Variants of a modelled antibody against an ArsR/SmtB family transcription factor, one step at a time

The target is a metalloregulator transcription factor of the ArsR/SmtB family from a Demequina species; proteins of this family typically bind DNA and respond to metal ions. The binder is an antibody Fv, a heavy-chain and a light-chain variable domain. Every structure and every binding outcome described here is computed, not measured, so whether any of these designs really binds is unknown.

Target sequence: MDPELEAQLLTQERDARLWAALSHPARRAVLEWLDVGPATATDLAGSISARFGVRRSRASQHLRALAAAGLVRVIHDGSERWYAIADDAALPVARWLRDRGLISERGEGR
Starting design, heavy and light chains: VH: EVQLVQSGAEVKKPGASVKVSCKASGYTFTEANMYWVRQAPGQGLEWIGEIEFQINKKNFNEKFKSRATLTVDTSTSTAYLELSSLRSEDTAVYYCARRKRDTYWGQGTLVTVSS VL: DIQMTQSPSSLSASVGDRVTITCKASQNIYRHLAWFQQKPGKAPKGLIRSASTLQSGVPSRFSGSGSGTDFTLTISSLQPEDFATYYCQQYSRGTITFGQGTKVEIK

Here is the predicted structure of the unmutated complex.
Amino acid sequence: MDPELEAQLLTQERDARLWAALSHPARRAVLEWLDVGPATATDLAGSISARFGVRRSRASQHLRALAAAGLVRVIHDGSERWYAIADDAALPVARWLRDRGLISERGEGR
Amino acid sequence: EVQLVQSGAEVKKPGASVKVSCKASGYTFTEANMYWVRQAPGQGLEWIGEIEFQINKKNFNEKFKSRATLTVDTSTSTAYLELSSLRSEDTAVYYCARRKRDTYWGQGTLVTVSS
Amino acid sequence: DIQMTQSPSSLSASVGDRVTITCKASQNIYRHLAWFQQKPGKAPKGLIRSASTLQSGVPSRFSGSGSGTDFTLTISSLQPEDFATYYCQQYSRGTITFGQGTKVEIK
């Protein structure tokens, strides 16, 4: 396989996972909740189940999808698994939006 | 503009309780964590506890867990710290602080415990 | 428990000096570290979040760096209004811990 073509396909697949992970309201809610800092898998799954009316196993699938997309980092601390926002995880999305003129060239977040 | 306005100074005797309020404005009250910190005269900052609204969890410094109660009134966007069984060592300025991304602090509430 | 140790506990400096304050965590806190400034009789003020991100309205002479266990706050050119006590804070795993503070005084 052409090395350049292989690199393009890998980037397209990574980007597709990122967009898919962002498409679900429960996964977007988790990202918003993590603005305040890390939280355990148990606490996040409980909140997803309560607010979206899903079983704990489905809530855990949402967390795994966010991790697989690189949007969150999983931190192992003893018997606990903690989730935290991954740095610059959505840069491809931000670049795509900016390149289309859908957001400004310069944003200053709070 | 995020603002946290705390209740006024309190003077208490040992063994009493105190309840400090923190009224928040300028943001959606439940979208950020609210935590409490105290500072004894001439000392550093000491964390007491935190409410994490989005995951419905309260966390406490073990030192205070048996004596501190954190409550909220969402209809008035007000958080409360109650500290019971006061001792002279509890004399301090008590602060509320709110964190979503940036952190904002209340002006502080002096609690003096003396006989 | 995660312990935070600041160095130095105090320092004397002149206007225009470069000031460096360090903070060590007893275990890996990734980038879950904030810096605060406090002047006598006043509430603390947020300076830095996530180890290196300036809070809104903070002058660019303040900068933060580090990850894991070793963190630094730098003031590139000290101004008269910067004489204060500085605290680091970790918020990594369900607890909040402050360093003991660093007092920056006029030489």

Residues are numbered sequentially along each chain. In the starting model, heavy-chain CDR2 covers one side of the site: Q54 packs on target W33 and hydrogen-bonds to target W33 and R51, while K57 forms a salt bridge with target D43 and I55 packs on that same residue. In heavy-chain CDR1, N33 packs on target V36, and in CDR3 the R99 side chain hydrogen-bonds to the backbone of V36. The light chain meets the target's strands and nearby loops. Its Y30 packs on target R73 and I75, R31 forms a salt bridge with target D87, H32 packs on target P38, and R93 packs on target D77 and W82. Each variant below is built on the best design so far, the incumbent.

The first variant joins two heavy-chain CDR3 edits, K100I + D102N. Once it is considered, binding is expected to decrease greatly relative to the incumbent, which stays the starting design. Before the edits, K100 lightly touches target D35 and V36, and D102 grazes target R110. Afterwards the model cannot place the binder dependably, so no new contacts can be read. A likely reason is charge: each edit removes one that sits near an opposite charge on the target.

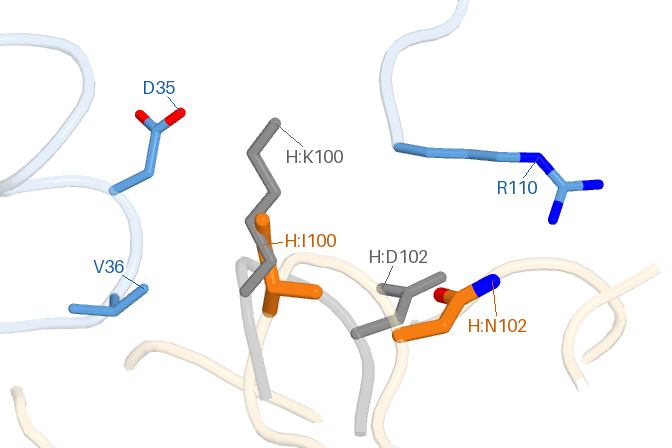
Heavy-chain K100I + D102N laid onto the earlier design's pose, with old side chains gray, new ones orange, and target residues D35, V36 and R110 blue. Only one of the repeated predictions is pictured each time, with dashes for its possible hydrogen bonds; some don't hold up in repeat predictions, and the text doesn't count them.

Next come two light-chain CDR1 edits, Y30Q + R31K. Looking at the pair, the predicted binding verdict is favorable, and both edits are carried forward into a new incumbent. Q30 still packs on target I75 but gives up R73. K31 keeps the positive charge near target D87, though it only grazes that residue where R31 formed a salt bridge. These local contacts shrink, so they do not explain the gain, and the two edits cannot be credited separately.

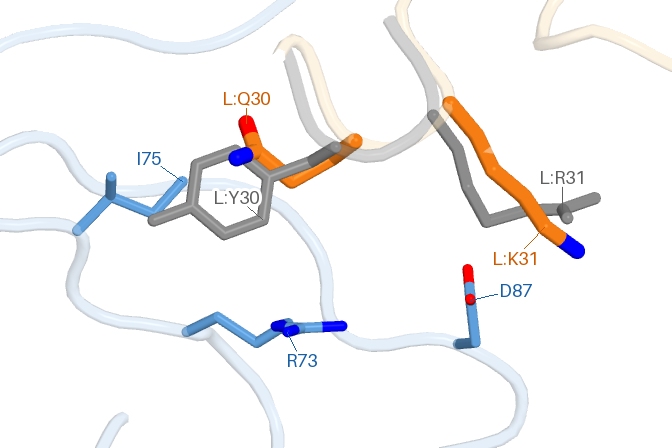
Light-chain Y30Q + R31K beside target residues R73, I75 and D87.

The next variant combines heavy-chain R99M with light-chain Y91F + R93I. Following these edits, the binder is predicted to bind the target much less tightly, and the incumbent stays. In the incumbent, the R99 side chain hydrogen-bonds to the backbone of target V36, Y91 packs on target G37, and R93 both packs on target D77 and W82 and forms a salt bridge with D77. The altered design has no dependable pose. Losing two positive charges, one of them paired with D77, may be part of the cause, but the three edits cannot be separated.

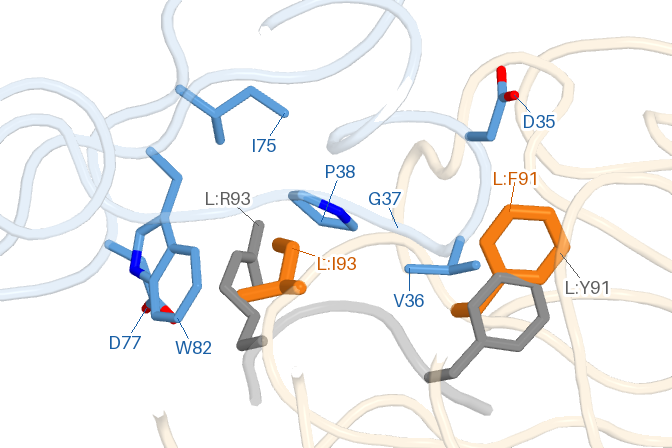
Light-chain R93I + Y91F near target residues D35, V36, G37, P38, I75, D77 and W82.

A single heavy-chain CDR2 edit follows, I55L. It is predicted to be neutral for binding, so the incumbent stays as it is. I55 packs on target D43; L55 does the same and also reaches target L44. Leucine and isoleucine are the same size and similarly greasy, which probably explains why the exchange matters so little.

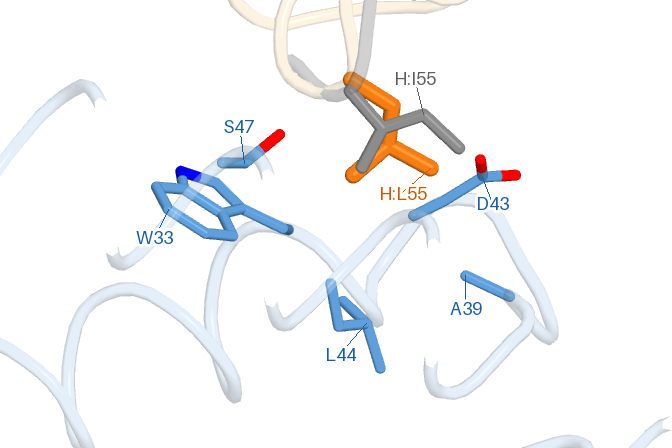
Heavy-chain I55L near target residues W33, A39, D43, L44 and S47.

Heavy-chain K100Y returns to CDR3, this time with a single edit. Once this variant is considered, binding is expected to decrease greatly relative to the incumbent, which is kept. K100 lightly touches target D35 and V36; Y100 touches both just as lightly and adds a slight contact with target E32. The contacts therefore do not account for the drop. Charge may: tyrosine is neutral, and two of these three neighbours are acidic.

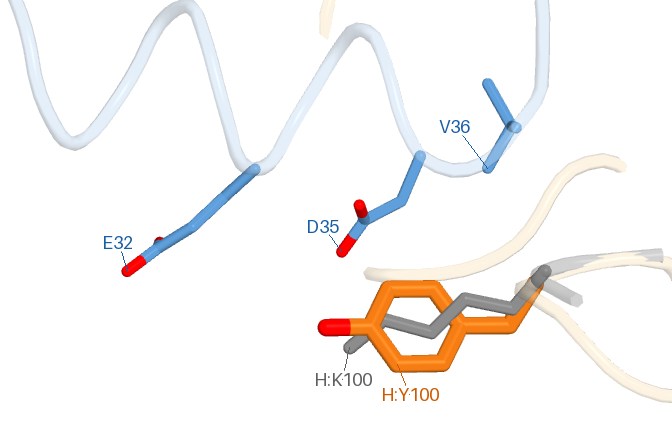
Heavy-chain K100Y beside target residues E32, D35 and V36.

Two more heavy-chain edits come together, E52M in CDR2 and R99V in CDR3. Looking at E52M + R99V, the predicted verdict is neutral, and the incumbent stands. E52 grazes target P38, while M52 grazes V36 instead. V99 cannot make the side-chain hydrogen bond that R99 makes to the backbone of V36, and is left with a slight touch there. Elsewhere, I55 now packs on target W33 and S47 as well, which perhaps offsets the lost bond.

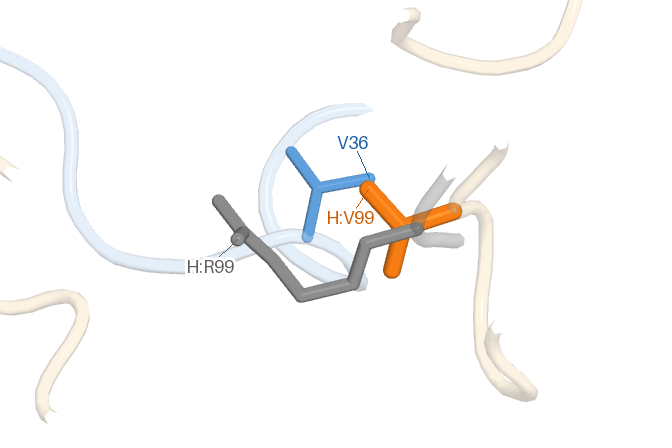
Heavy-chain R99V beside target residue V36.

The light chain is edited next, with R49S in the framework and R93L in CDR3. Following R49S + R93L, the binder is predicted to bind the target less tightly, and the incumbent remains. Position 49 has no steady contact with the target before or after. L93 still packs on target D77 and W82, but the salt bridge to D77 is gone, a plausible cost of trading a charged side chain for a greasy one. Heavy-chain CDR3 also changes its contacts: R101 loses its salt bridge with target D35 and ends up near the like charge of target R110, while D102 gains a salt bridge with R110.

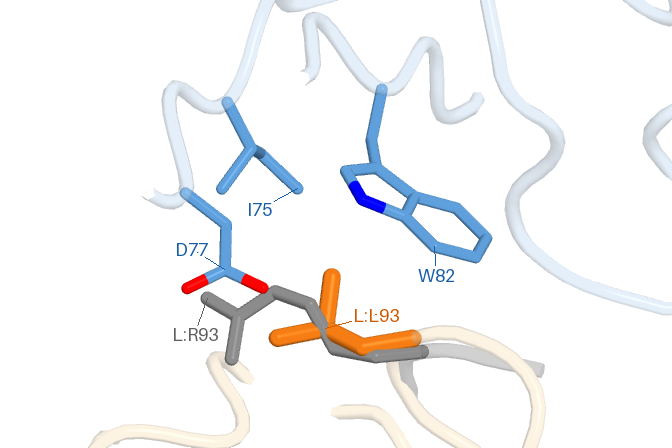
Light-chain R93L near target residues I75, D77 and W82.

Two heavy-chain CDR2 edits are paired next, I55V + K57F. The pair is predicted to be strongly unfavorable for binding, so neither is kept. In the incumbent, I55 packs on target D43, and K57 both packs on D43 and forms a salt bridge with it. The edited design has no dependable pose. Phenylalanine carries no charge to pair with D43, which may weigh heavily, though I55V could contribute.

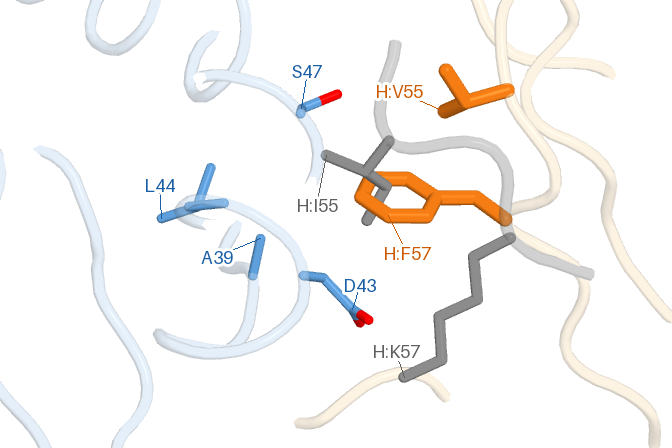
Heavy-chain I55V + K57F laid onto the earlier design's pose, near target residues A39, D43, L44 and S47.

A triple edit in the same loop follows: heavy-chain F53V + Q54N + I55V. Once this variant is considered, binding is expected to decrease greatly relative to the incumbent, which stays. F53 only grazes target R51 and I55 packs on target D43, but Q54 does much more: its side chain packs on target W33 and hydrogen-bonds to W33 and R51, and its backbone hydrogen-bonds to S47 and R51. The model finds no dependable pose for the triple variant. Asparagine has the same amide as glutamine on a shorter side chain, so it may not reach as far, but the other two edits may share the blame.

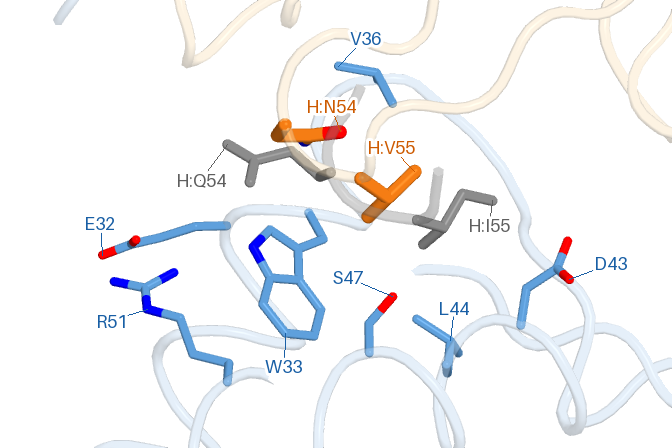
Heavy-chain Q54N + I55V near target residues E32, W33, V36, D43, L44, S47 and R51.

Light-chain CDR3 is edited again, with Y91D + R93S. Looking at the pair, the predicted binding verdict is strongly unfavorable, and the incumbent is unchanged. Y91 packs on target G37, and R93 packs on target D77 and W82 while forming a salt bridge with D77. No dependable pose survives the edits. Serine removes the positive charge that pairs with D77, which is a likely factor, but Y91D swaps an aromatic ring for a negative charge and cannot be ruled out.

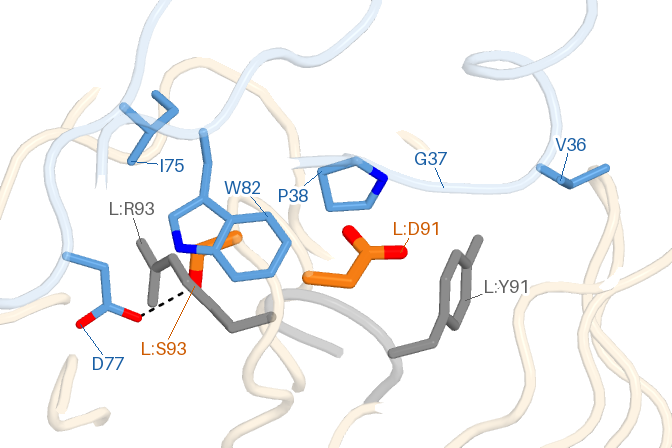
Light-chain R93S + Y91D near target residues V36, G37, P38, I75, D77 and W82.

Heavy-chain R101Q is a single edit in CDR3. Following it, the binder is predicted to bind the target as tightly as the incumbent, which is retained. R101 forms a salt bridge with target D35, and its side chain hydrogen-bonds to the backbone of target R110. Q101 only grazes both residues. Losing these contacts appears to cost little, perhaps because K100 still keeps a positive charge near D35.

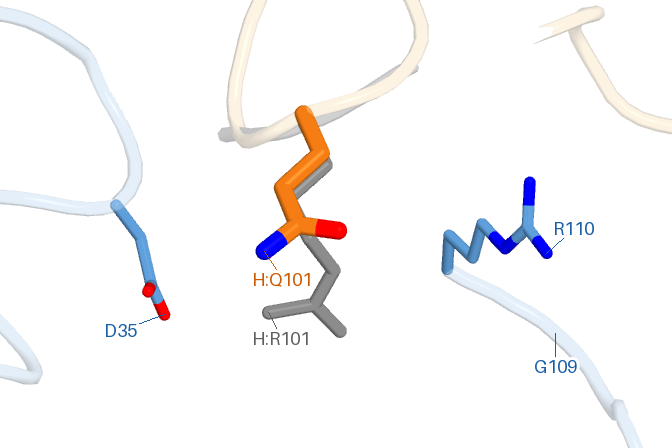
Heavy-chain R101Q near target residues D35, G109 and R110.

Heavy-chain R99K is another single CDR3 edit. It is predicted to be favorable for binding, and K99 is carried forward in a new incumbent. The K99 side chain keeps the hydrogen bond to the backbone of target V36. Around it, K100 now packs on target D35, while R101 loses its salt bridge with the same residue. The gain may come from that fuller contact by K100, since R101Q suggests that the R101 bridge counts for little.

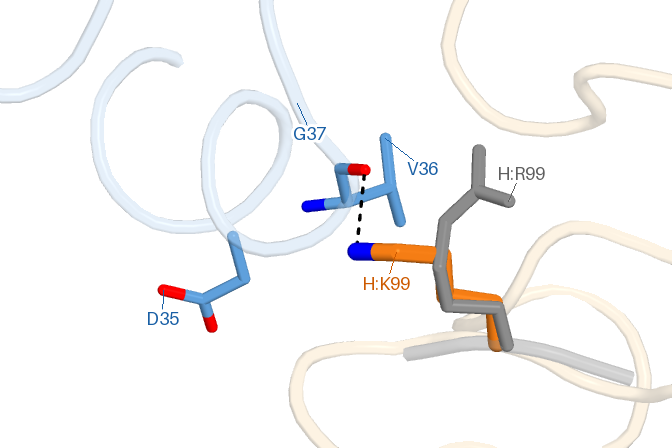
Heavy-chain R99K beside target residues D35, V36 and G37.

The next variant spans both chains: heavy-chain N33V + Q54L and light-chain R93W. Once it is considered, binding is expected to decrease greatly relative to the incumbent, which stays. N33 packs on target V36, Q54 packs on target W33 and hydrogen-bonds to W33, S47 and R51, and R93 forms a salt bridge with target D77 while packing on W82. The edited design has no dependable pose. All three edits replace a polar or charged side chain with a greasier one, so lost polar contacts are a reasonable suspect, though not one that can be pinned to a single position.

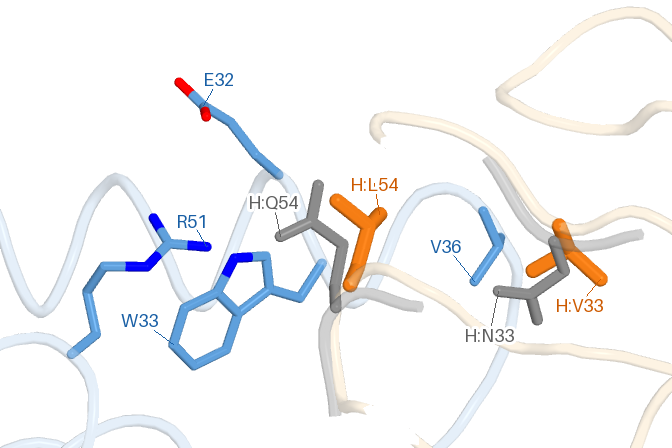
Heavy-chain Q54L + N33V near target residues E32, W33, V36 and R51.

Heavy-chain E52K is combined with light-chain H32F + G94F. Looking at the three together, the predicted binding verdict is favorable, and all are carried forward into a new incumbent. E52 merely grazes target V36, whereas the K52 side chain hydrogen-bonds to the backbone of target P38. H32 packs on P38; F32 does too, and adds target A84. G94 grazes target W82, whereas F94 packs on T40, E80 and W82. There are losses as well: Q54 gives up its hydrogen bond to R51 through the side chain, and K57 no longer packs on D43. The added aromatic surface probably helps, but no single edit can claim the gain.

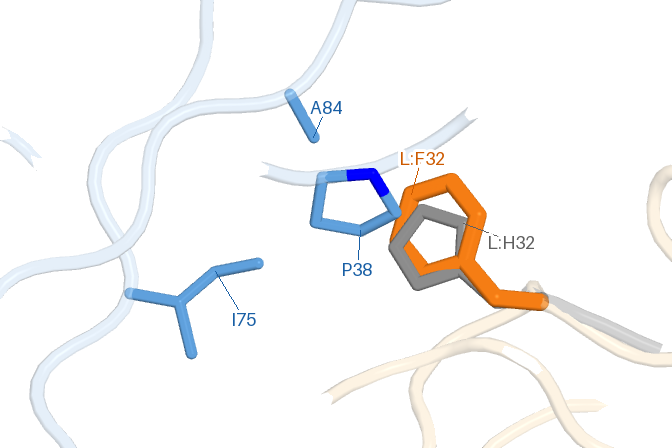
Light-chain H32F near target residues P38, I75 and A84.

Heavy-chain D102K is joined to light-chain R93W. Following D102K + R93W, the binder is predicted to bind the target much less tightly, and the incumbent is kept. D102 grazes target R110, and R93 packs on target D77 and W82 and forms a salt bridge with D77. The model gives no dependable pose for the edited design. Charge is a likely part of the trouble: lysine would face the like charge of R110, and tryptophan has no charge to pair with D77. The two edits cannot be told apart.

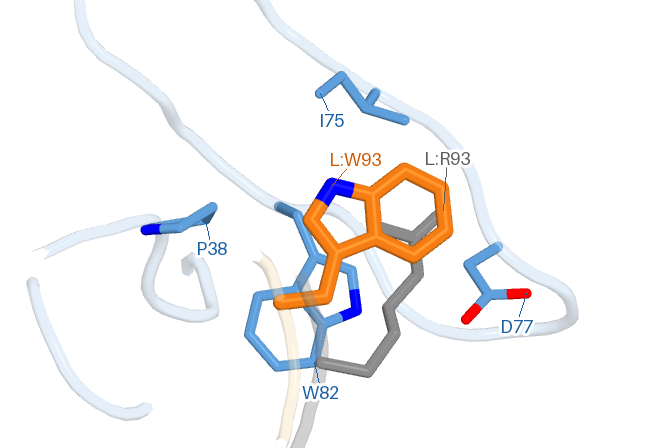
Light-chain R93W near target residues P38, I75, D77 and W82.

The best design overall is therefore the one carrying heavy-chain E52K + R99K and light-chain Y30Q + R31K + H32F + G94F. Its predicted binding is far better than that of the starting design.

Final design, heavy and light chains: VH: EVQLVQSGAEVKKPGASVKVSCKASGYTFTEANMYWVRQAPGQGLEWIGEIKFQINKKNFNEKFKSRATLTVDTSTSTAYLELSSLRSEDTAVYYCARKKRDTYWGQGTLVTVSS VL: DIQMTQSPSSLSASVGDRVTITCKASQNIQKFLAWFQQKPGKAPKGLIRSASTLQSGVPSRFSGSGSGTDFTLTISSLQPEDFATYYCQQYSRFTITFGQGTKVEIK

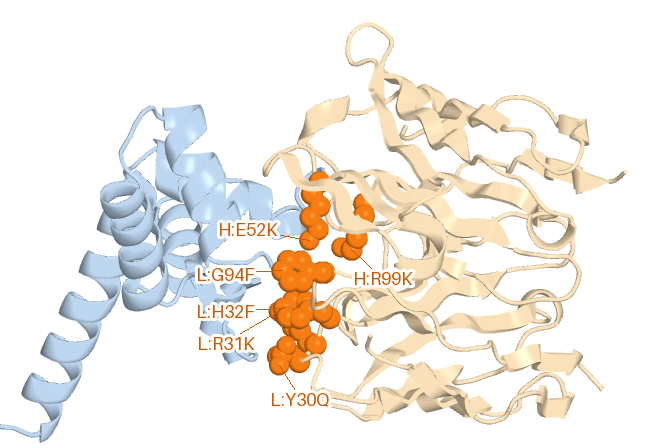
The whole final complex, with the target pale blue, the binder pale orange, and the side chains that differ from the start shown as orange spheres.

What does this target want from a binder? Above all, the predictions favor positive charge opposite its acidic residues. At heavy-chain 100, lysine suits the surroundings of target E32 and D35: tyrosine alone is predicted to be much worse, and isoleucine fares as badly alongside another edit. At light-chain 93, arginine pairs with target D77 and packs on W82. Isoleucine, leucine, serine and tryptophan all accompany losses there, though always with other edits present. Heavy-chain K57, which pairs with target D43, also looks worth keeping, on the weaker evidence of one paired variant.

Heavy-chain 99 favors lysine, which keeps the hydrogen bond to the V36 backbone and is predicted to beat arginine in a direct comparison. Heavy-chain 101 is more tolerant, since glutamine does about as well as arginine there. Heavy-chain Q54 is best left alone, as both variants that change it lose their pose, though never by that edit alone. Its neighbour at 55 accepts leucine in place of isoleucine, while valine appears only in failing combinations.

Aromatic side chains at light-chain 32 and 94 suit the surface around target P38, A84, T40 and W82, and lysine at heavy-chain 52 can reach the P38 backbone; these three are supported only as a group. Glutamine at light-chain 30 and lysine at 31 likewise come as a pair. The clearest thing to avoid is stripping the positive charge from heavy-chain 100. Removing it from light-chain 93, or adding positive charge at heavy-chain 102 near target R110, also looks unwise, though those warnings rest on combined edits.